The target was a HIT family protein from a bacterium of the candidate phyla, and the modelled sequence may be only one domain of it. HIT proteins are named for a histidine triad motif, and many of them bind or hydrolyse nucleotides.

Target sequence: MESCIFCHIAKKKIPSEVIYEDKDLIAILDIAPVHLGHTLIISKKHYPNILKTPEKILAKMVALGKKIGKKQLEALGAHGFNLTSNTHPAAGQSVMHVHFHIIPRYEKDGLKSWRQKKYKPGEAEKIAKKLQLN

The binder was a 66-residue minibinder with two helices that contribute to the interface.

Starting binder sequence: MSRRMRRFMRRFLRDTLGPYWSFRARERGGYVYLSARGRSLRAPVKPDATRAEVLRILWKFLMRLE

Predicted starting complex, target first:
Amino acid sequence: MESCIFCHIAKKKIPSEVIYEDKDLIAILDIAPVHLGHTLIISKKHYPNILKTPEKILAKMVALGKKIGKKQLEALGAHGFNLTSNTHPAAGQSVMHVHFHIIPRYEKDGLKSWRQKKYKPGEAEKIAKKLQLN
Amino acid sequence: MSRRMRRFMRRFLRDTLGPYWSFRARERGGYVYLSARGRSLRAPVKPDATRAEVLRILWKFLMRLE
């Protein structure tokens, strides 16, 4: 799509540092990394988010994310990594083309956890019922 | 950057972010200034900046919003 940055990257219209490529996926370094080696896994076909992405493609993206994360541990000396995909603007999605972030992490790197909430009595059971998949 | 490139950049941002967020884009003193969602980017830009160069600035800005 003409106004999609990731479509342009998949078509090689924008210079990027490529880590991996096949017919379905391209993986590149993020131009605004959290830590050096922060990688984006991007579908070549335009799907807006994981909800609209074929499960076969999602499976390939996650499997590639595992391989890249392992390289971050081995080659960069990372102590861990995050594998994340943001869905919708409220969760921080800014490009409506499905992508996974693979972010190398280090002990005491200063990145904060999310704030936590508590359930009231009976509240957890009610929420679980609403989310039941059967 | 050229008038054509400024129109391209603004149209790109409108199509990408406009459905969800307001944004500002302006050029001054050899820099482009982009902001949305309380985040901003200042990036140098040449008068003869190419489409690819403008797209890399946009890419950096969009990732800053994530």
């Amino acid at each position: 799509m003409e106004s999609c940055i990731f479509c342009h990257i998949a078509k090689k219209k924008i210079p990027s540092e490529v880590i991996y490529e096949d017919k379905d996926l391209i993986a590149i370094l993020d131009i605004a990394p959290v830590h050096l080696g922060h990688t984006l896994i991007i579908s070549k076909k335009h799907y807006p988010n994981i909800l609209k992405t074929p499960e076969k493609i999602l499976a390939k993206m996650v499997a590639l994310g595992k391989k890249i994360g392992k390289k971050q541990l081995e080659a960069l000396g990372a102590h861990g990594f995050n594998l994340t995909s943001n869905t919708h603007p409220a969760a921080g999605q800014s490009v409506m083309h499905v992508h996974f972030h693979i972010i190398p992490r280090y002990e005491k790197d200063g990145l904060k956890s999310w704030r936590q909430k508590k359930y009231k009595p009976g509240e957890a059971e009610k929420i679980a019922k609403k989310l039941q998949l059967n | 950057m050229s008038r054509r490139m400024r129109r391209f950049m603004r149209r790109f941002l409108r199509d990408t972010l406009g459905p969800y967020w307001s944004f500002r884009a302006r050029e001054r003193g050899g820099y482009v200034y982009l902001s949305a969602r309380g985040r901003s980017l200042r990036a140098p830009v040449k008068p003869d900046a190419t489409r690819a160069e403008v797209l890399r600035i946009l890419w950096k800005f969009l990732m800053r919003l994530e």

The site combined the target's N-terminal stretch (Met1 to Ile9), the Lys13 to Ser16 loop, the strand residues Ile28, Leu29 and Leu40 with nearby Asp30 and Ile31, and a polar loop from Pro89 to Met96 beside His99 and His101. In the starting model, binder Leu55, Trp59 and Met63 on helix 2 covered the greasy part. Phe12, Asp15 and Thr16 on helix 1 met the N-terminal stretch, and the C-terminal Glu66 hydrogen-bonded to Ser94, His99 and His101. Structures and binding outcomes alike were computed; nothing here was measured.

The first mutant was P19G/W21Y, both in a binder loop. Pro19 had no steady contact, while Trp21 lay on target Pro89 and Ser94. P19G/W21Y in the binder was predicted to leave binding to the target as it was, so the reference stayed. Tyr21 kept Pro89 and hydrogen-bonded to the backbone of Pro89 and Gln93. Another aromatic ring with a polar group probably suited this spot.

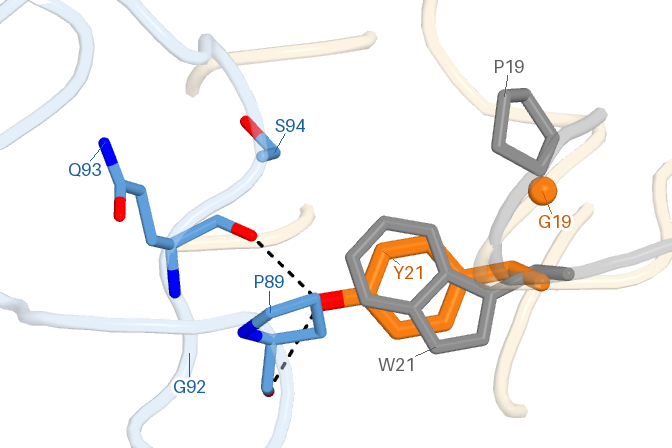
Close-up of W21Y and P19G, with the old side chains in gray, the new ones in orange and target residues including Pro89 and Gln93 in blue. Dashes in these pictures mark polar contacts in a single prediction; the discussion ignores those that don't recur across predictions.

Next came F12M/W21Q/M63I. Phe12 packed on target Ser3, Cys4 and Ile5, Trp21 on Pro89 and Ser94, and Met63, on helix 2, on Phe6, Asp30 and Leu40. Per the model, the mutant probably had far lower affinity, and the reference stayed. Met12 kept its contacts and added His8, but Gln21 held nothing steadily and Ile63 lost Phe6. The shorter, branched Ile63 may have filled the pocket less well, though the three mutations cannot be separated.

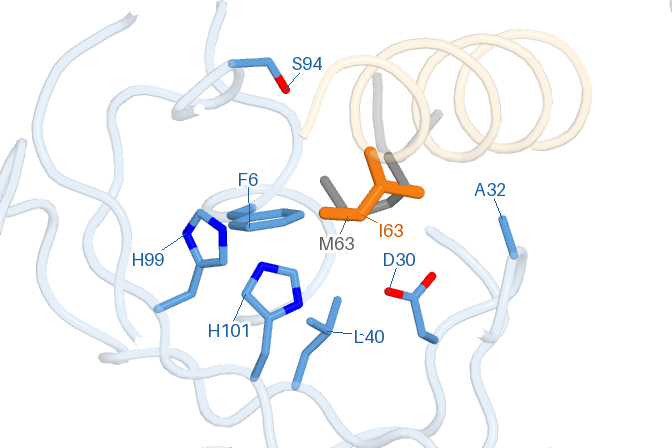
Close-up of M63I with target residues including Phe6, Asp30 and Leu40.

L17A/L62M followed. Leu17, on helix 1, only grazed target Ser94. Leu62, on helix 2, packed on Ile5 and Val95, and its backbone hydrogen-bonded to Ser94. The interface was plausibly as stable as before, and the reference was kept. Ala17 touched nothing, while Met62 kept the backbone bond and packed on Ser94. Both side chains at position 62 are flexible and nonpolar, which may be why the swap was tolerated.

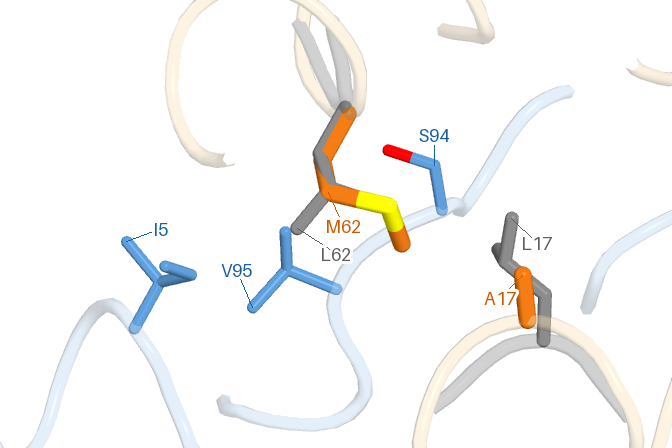
Close-up of L62M and L17A with target residues Ile5, Ser94 and Val95.

In K60R/L65N/E66Q, Lys60 had packed on target Ile31 and Leu65 on Ser94, both from helix 2. Glu66 had hydrogen-bonded to Ser94, His99 and His101 and to the backbone of Ser94 and Val95. By prediction, the binder ended up binding far worse, so the reference did not change. Arg60 still covered Ile31, but Asn65 lost its contact and Gln66 made only glancing ones. Loss of the negative charge beside two histidines is a likely contributor.

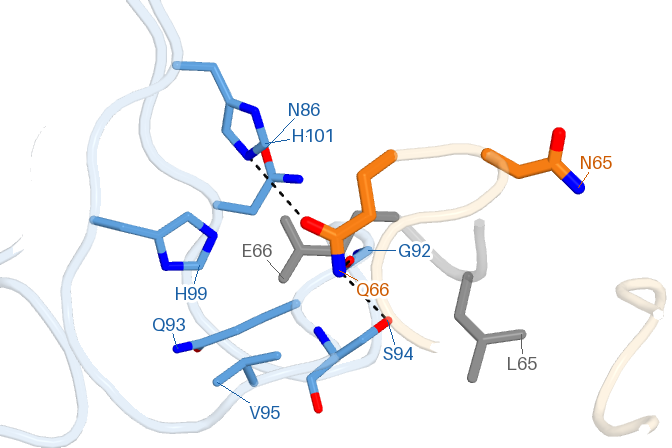
Close-up of E66Q and L65N with target residues including Ser94, His99 and His101.

R37L/E66K changed two loop residues. Arg37 had hydrogen-bonded to the backbone of target Pro89, and Glu66 held the same polar network. In this mutant, the predicted bond with the target was far weaker than in the reference, which stayed. Leu37 touched nothing steadily. Lys66 turned to a salt bridge with Asp30 and a hydrogen bond to the backbone of Ala32, so its reversed charge found a partner but apparently did not replace the lost network.

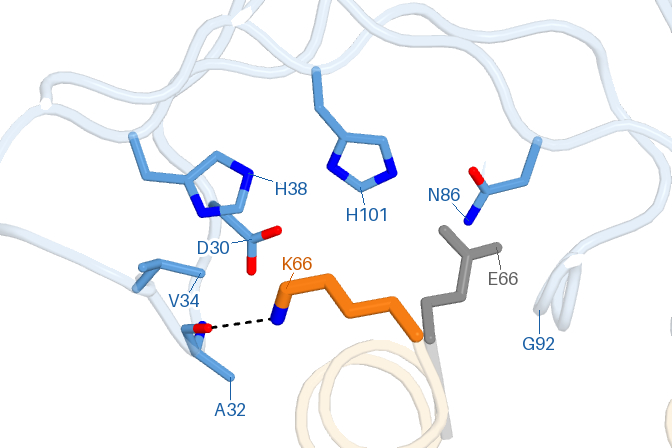
Close-up of E66K with target residues including Asp30, Ala32 and His101.

D15E/L62M paired a helix 1 acid with the position 62 change seen earlier. Asp15 had hydrogen-bonded to and packed on target Ser3; Leu62 had its contacts with Ile5, Val95 and Ser94. D15E/L62M was predicted to leave binding to the target unchanged, and the reference was retained. Glu15 kept the bond to Ser3, and Met62 kept its backbone bond to Ser94 while packing on Ser94 and Val95. Retaining the acid at position 15 probably helped.

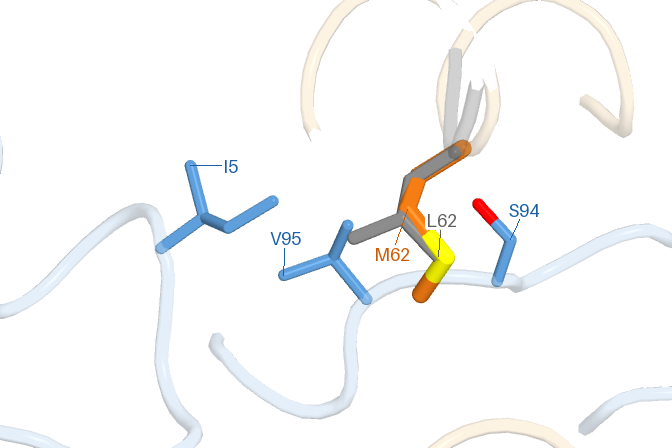
Close-up of L62M with target residues Ile5, Ser94 and Val95.

F12Q/T16E altered two helix 1 positions. Phe12 had covered target Ser3, Cys4 and Ile5, and Thr16 had hydrogen-bonded to the backbone of Ser3. Per the model, the pair probably did not alter affinity, so the reference stood. Gln12 kept only Ser3, while Glu16 hydrogen-bonded to the backbone of Ile5. The large ring at position 12 was apparently dispensable in this pairing.

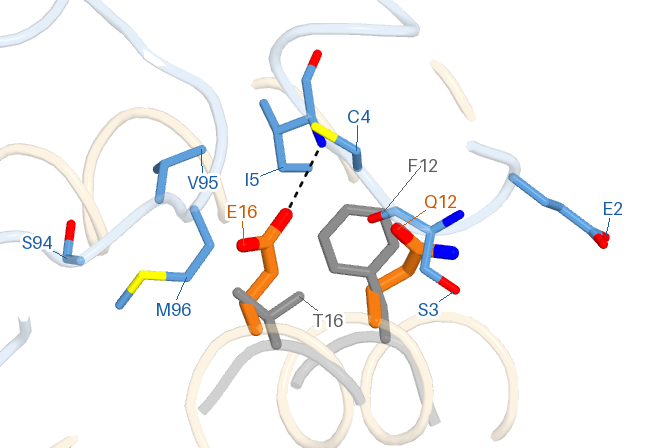
Close-up of F12Q and T16E with target residues including Ser3, Cys4 and Ile5.

F12L/R56L/L65F came next. Phe12 made the contacts just described, Leu65 packed on target Ser94, and Arg56, on helix 2, packed on Ile14, Pro15 and Ile31 and hydrogen-bonded to the backbone of Pro15. The interface was plausibly far less stable, and the reference was unchanged. Leu12 kept Ser3 and Ile5, and Phe65 kept Ser94. Leu56 kept its packing but, being nonpolar, could not make the hydrogen bond, a likely part of the cost.

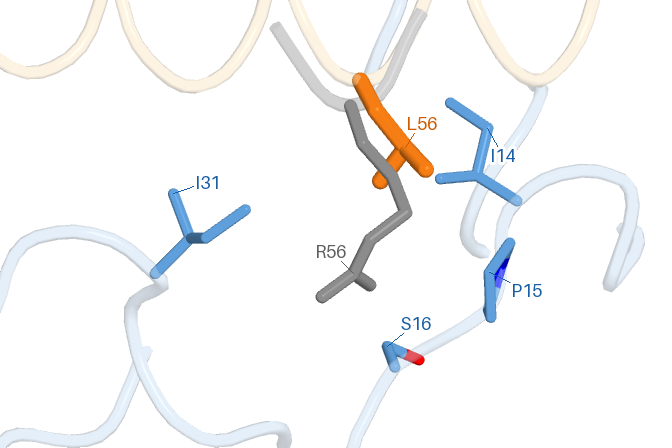
Close-up of R56L with target residues Ile14, Pro15, Ser16 and Ile31.

In F12I/L17V/L55Q, Phe12 and Leu17 were as before, and helix 2 Leu55 had packed on target Ile5, His8 and Ile14. The binder was predicted to end up binding better, and this mutant became the reference. Ile12 kept only Ser3, Val17 touched nothing, and Gln55 kept Ile5 and Ile14. Elsewhere, the hydrogen bonds from Thr16 and Arg37 disappeared. The contacts therefore do not explain the gain, nor show which mutation brought it.

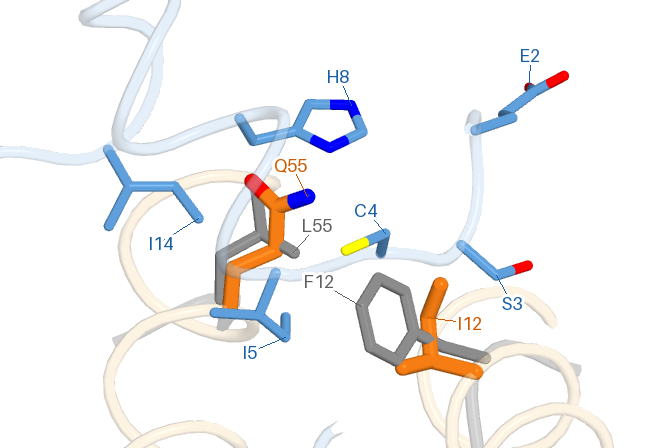
Close-up of F12I and L55Q with target residues including Ser3, Ile5, His8 and Ile14.

From this new reference, Q55L/L62F was built. Gln55 packed on target Ile5 and Ile14; Leu62 packed on Val95 and kept its backbone bond to Ser94. In the mutant, the predicted bond with the target was as strong as in the reference, which was retained. Leu55 regained His8, and Phe62 added Ile5 without losing the backbone bond. Extra nonpolar contact did not translate into a predicted gain.

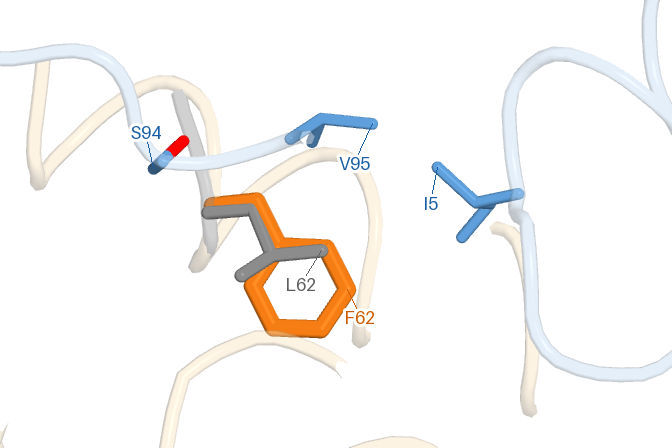
Close-up of L62F with target residues Ile5, Ser94 and Val95.

W21Q/M63I/L65E revisited two positions. Trp21 lay on target Pro89 and Ser94, Met63 on Phe6, Asp30 and Leu40, and Leu65 brushed Gly92 and Ser94. W21Q/M63I/L65E was predicted to weaken binding to the target severely, leaving the reference in place. The model gave no trustworthy placement of the mutant, so its new contacts cannot be read. W21Q and M63I had also occurred together earlier, so their effects remain entangled.

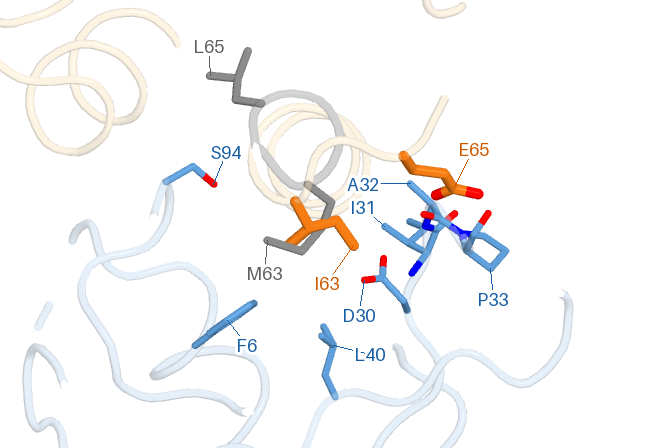
Close-up of M63I and L65E, the variant laid onto the earlier design's pose, with target residues including Phe6, Asp30 and Leu40.

I12S/K60R changed one residue on each helix. Ile12 packed on target Ser3, and Lys60 lightly met Ile31 and Ala32. Per the model, the pair probably boosted affinity, and it became the new reference. Ser12 hydrogen-bonded to the backbone of Ser3, and Arg60 packed on Ile31. Asp15 also shifted, bonding to the backbone of Ser3 and reaching Met1 and Cys4. A small polar side chain at position 12 may suit this polar edge, but K60R could share the credit.

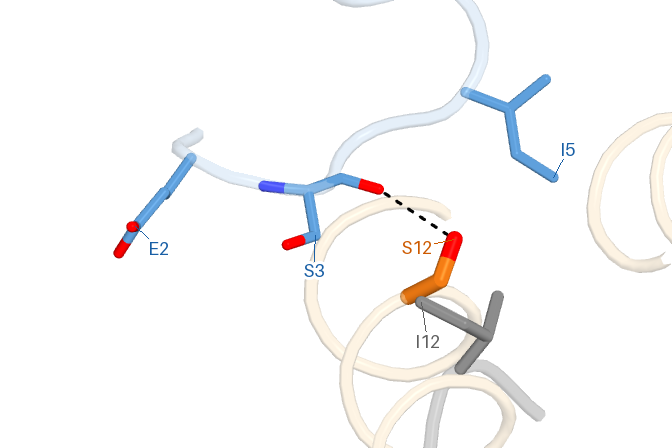
Close-up of I12S with target residues Glu2, Ser3 and Ile5.

F8G/R37A/R56K was made from that design. Phe8, on helix 1, skimmed target Ser3, Arg37 packed on Pro89, and Arg56 packed on Ile14 and Ile31 while bonding to the backbone of Pro15. The interface was plausibly far less stable, so the reference remained. Gly8 and Ala37 made no steady contact. Lys56 kept all of Arg56's contacts and added packing on Pro15, so the visible contacts at position 56 do not account for the drop.

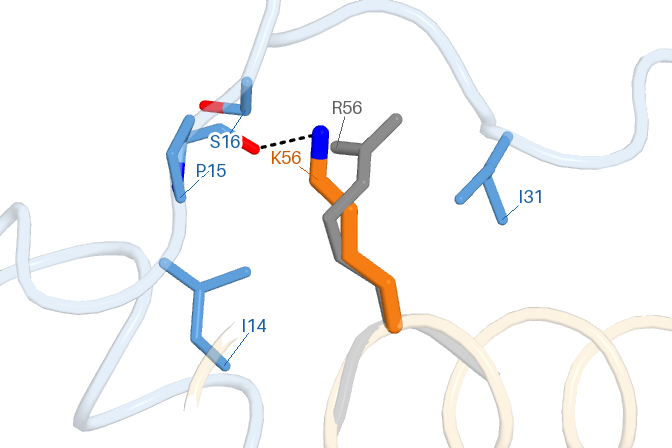
Close-up of R56K with target residues Ile14, Pro15, Ser16 and Ile31.

In D15Q/A52V/L58N, Asp15 had met target Met1, Ser3 and Cys4 and bonded to the backbone of Ser3. On helix 2, Ala52 lightly touched Lys13, Ile14 and Pro15, and Leu58 packed on Ile5. By prediction, the binder ended up binding far worse, and the reference stayed. Gln15 and Asn58 were left with faint contacts, though Val52 packed on Pro15. Polar Asn58 was probably a poor match for nonpolar Ile5, but the loss cannot be assigned to it alone.

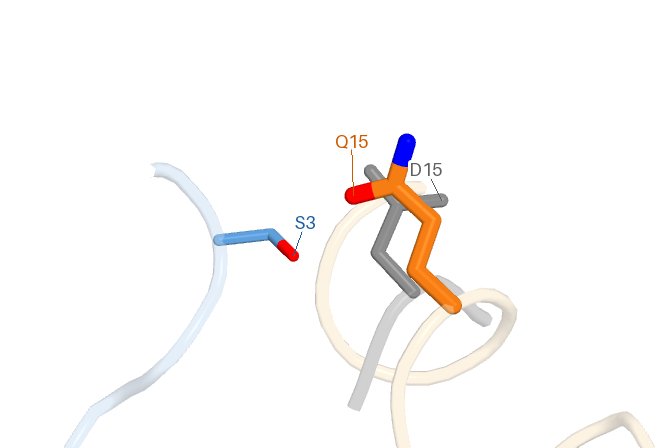
Close-up of D15Q, the old binder laid onto the new pose, with target residue Ser3.

R37H/Q55L/R64Q followed. Arg37 packed on target Pro89, and helix 2 Arg64 only brushed Ala32. Gln55 now hydrogen-bonded to His8 and to the backbone of Ser3, besides packing on Ile5, His8 and Ile14. In the mutant, the predicted bond with the target was weaker than in the reference, which was kept. His37 lost Pro89 and Gln64 changed little. Leu55 kept His8 and Ile14 but, being nonpolar, lost both hydrogen bonds, a plausible part of the cost.

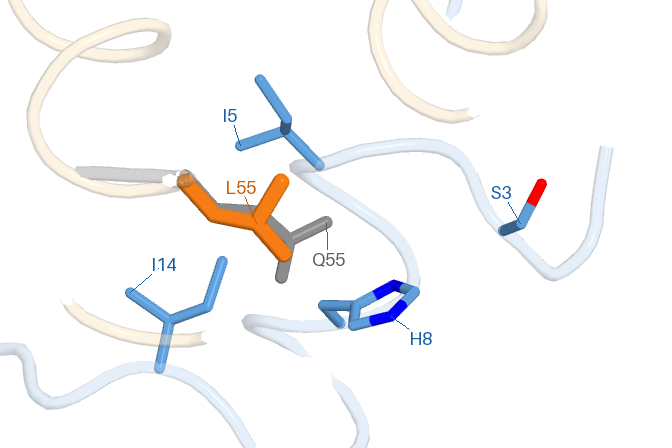
Close-up of Q55L with target residues Ser3, Ile5, His8 and Ile14.

S12F/W59F put a ring back at position 12 and shrank one on helix 2. Ser12 bonded to the backbone of target Ser3; Trp59 packed on Ile5, Phe6, Ile9, Ile14, Ser16, Ile28 and Ile31. S12F/W59F was predicted to weaken binding to the target greatly, and the reference stood. Phe12 packed on Ile5 instead. Phe59 gained Leu40 but lost Ile14 and Ser16, probably because its ring is smaller.

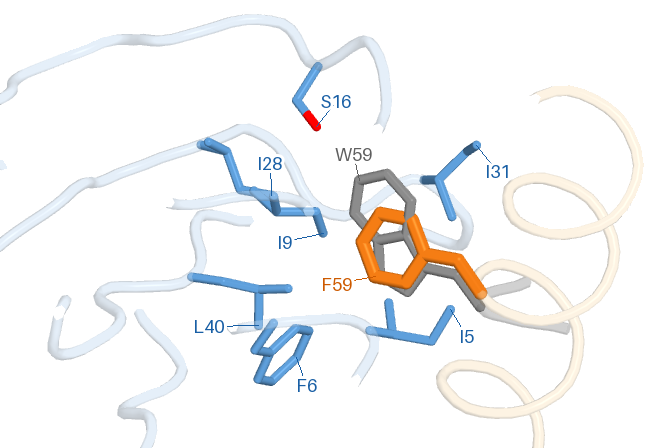
Close-up of W59F with target residues including Ile5, Ile9, Ile14's neighbour Ser16 and Ile28.

R60V/R64Y/E66L touched the end of the binder. Arg60 packed on target Ile31, Arg64 brushed Ala32, and Glu66 held its network with Ser94, Val95, His99 and His101. Per the model, the mutant probably had much lower affinity, so the reference was kept. Its predicted position was too uncertain to read contacts from. Leu66 cannot form side-chain hydrogen bonds, which probably contributed.

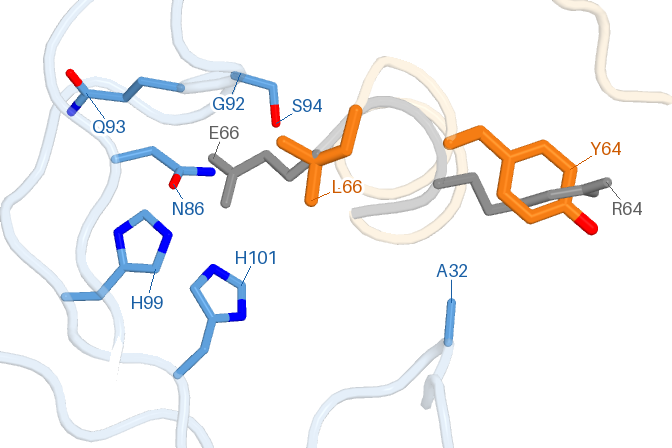
Close-up of E66L and R64Y with target residues including Ser94, His99 and His101.

F8Y/E66M tested position 66 again. Phe8 skimmed target Ser3, and Glu66 was bonded as before. The interface was plausibly far less stable, and the reference did not move. Again the model could not place the mutant reliably. Met66, like Leu66, is uncharged and nonpolar, a likely handicap in this polar pocket, although F8Y was present too.

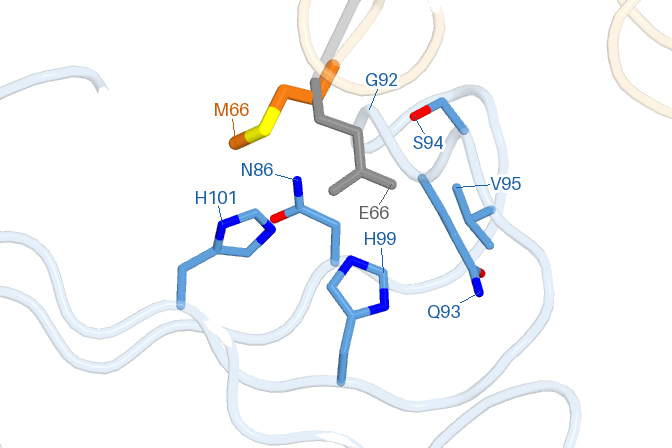
Close-up of E66M with target residues including Ser94, Val95, His99 and His101.

S12D/R37I then replaced Ser12, bonded to the backbone of target Ser3, and Arg37, packed on Pro89. The binder was predicted to end up binding worse, and the reference was retained. Asp12 only brushed Ser3, Ile37 lost Pro89, and the bond from Gln55 to the backbone of Ser3 disappeared. The added negative charge near Asp15 may have been unfavorable.

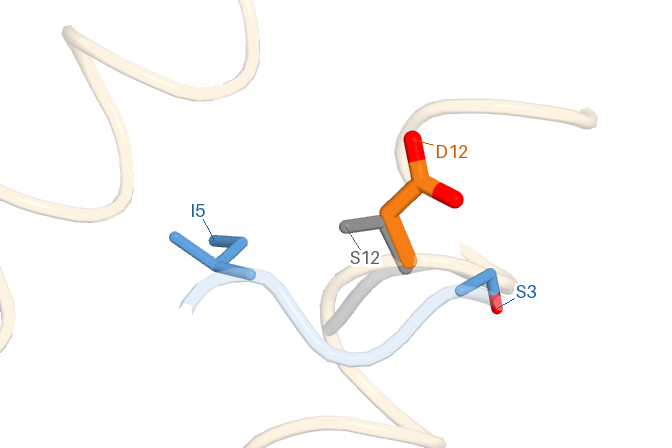
Close-up of S12D with target residues Ser3 and Ile5.

The best design overall was therefore the I12S/K60R mutant, which differed from the start by F12S, L17V, L55Q and K60R and was predicted to bind better than it.

Final binder sequence: MSRRMRRFMRRSLRDTVGPYWSFRARERGGYVYLSARGRSLRAPVKPDATRAEVQRILWRFLMRLE

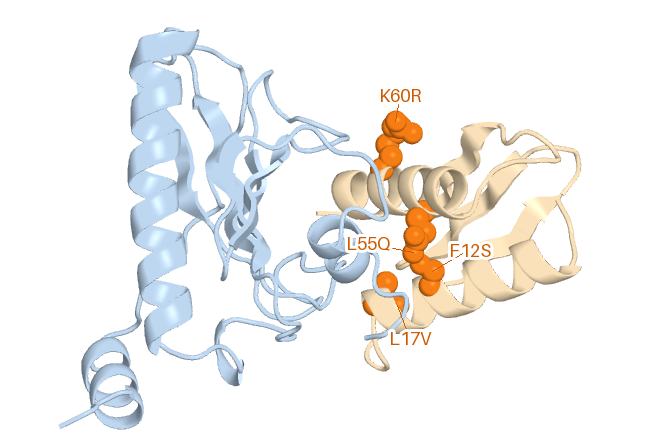
The whole final complex, with the target in pale blue, the binder in pale orange and the side chains that differ from the start as orange spheres.

For this target, the predictions favored a binder with a nonpolar helix 2 face and a charged end. Glu66 looked the most important: Gln, Lys, Leu and Met there all came with large predicted losses, though always beside other mutations. An acid fits the hydrogen-bonding site formed by target Ser94, His99 and His101. Trp59 offered broad aromatic cover for the greasy patch, and Met63 a flexible nonpolar fit near Phe6 and Leu40; the replacements tried at both fared badly, again in combinations. Arg56 was best left alone, since both Leu and Lys came with large losses, the latter without a visible cause.

Facing the target's Ser3, a small polar residue at position 12 and an acid at 15 were favored, while Phe or Asp in place of Ser12 accompanied losses. Gln55 could add hydrogen bonds, but Leu there was neutral in one background and part of a worse mutant in another. Position 62 accepted Leu, Met or Phe, and position 21 accepted Tyr, whereas Gln21 appeared only in poor mutants. Arg37 replacements also appeared only in poorer mutants, but its own contacts came and went without consistent cost, so its role stayed unclear. The main things to avoid were losing the acid at 66, trimming the large nonpolar side chains of helix 2, and assuming that more contacts mean better predicted binding.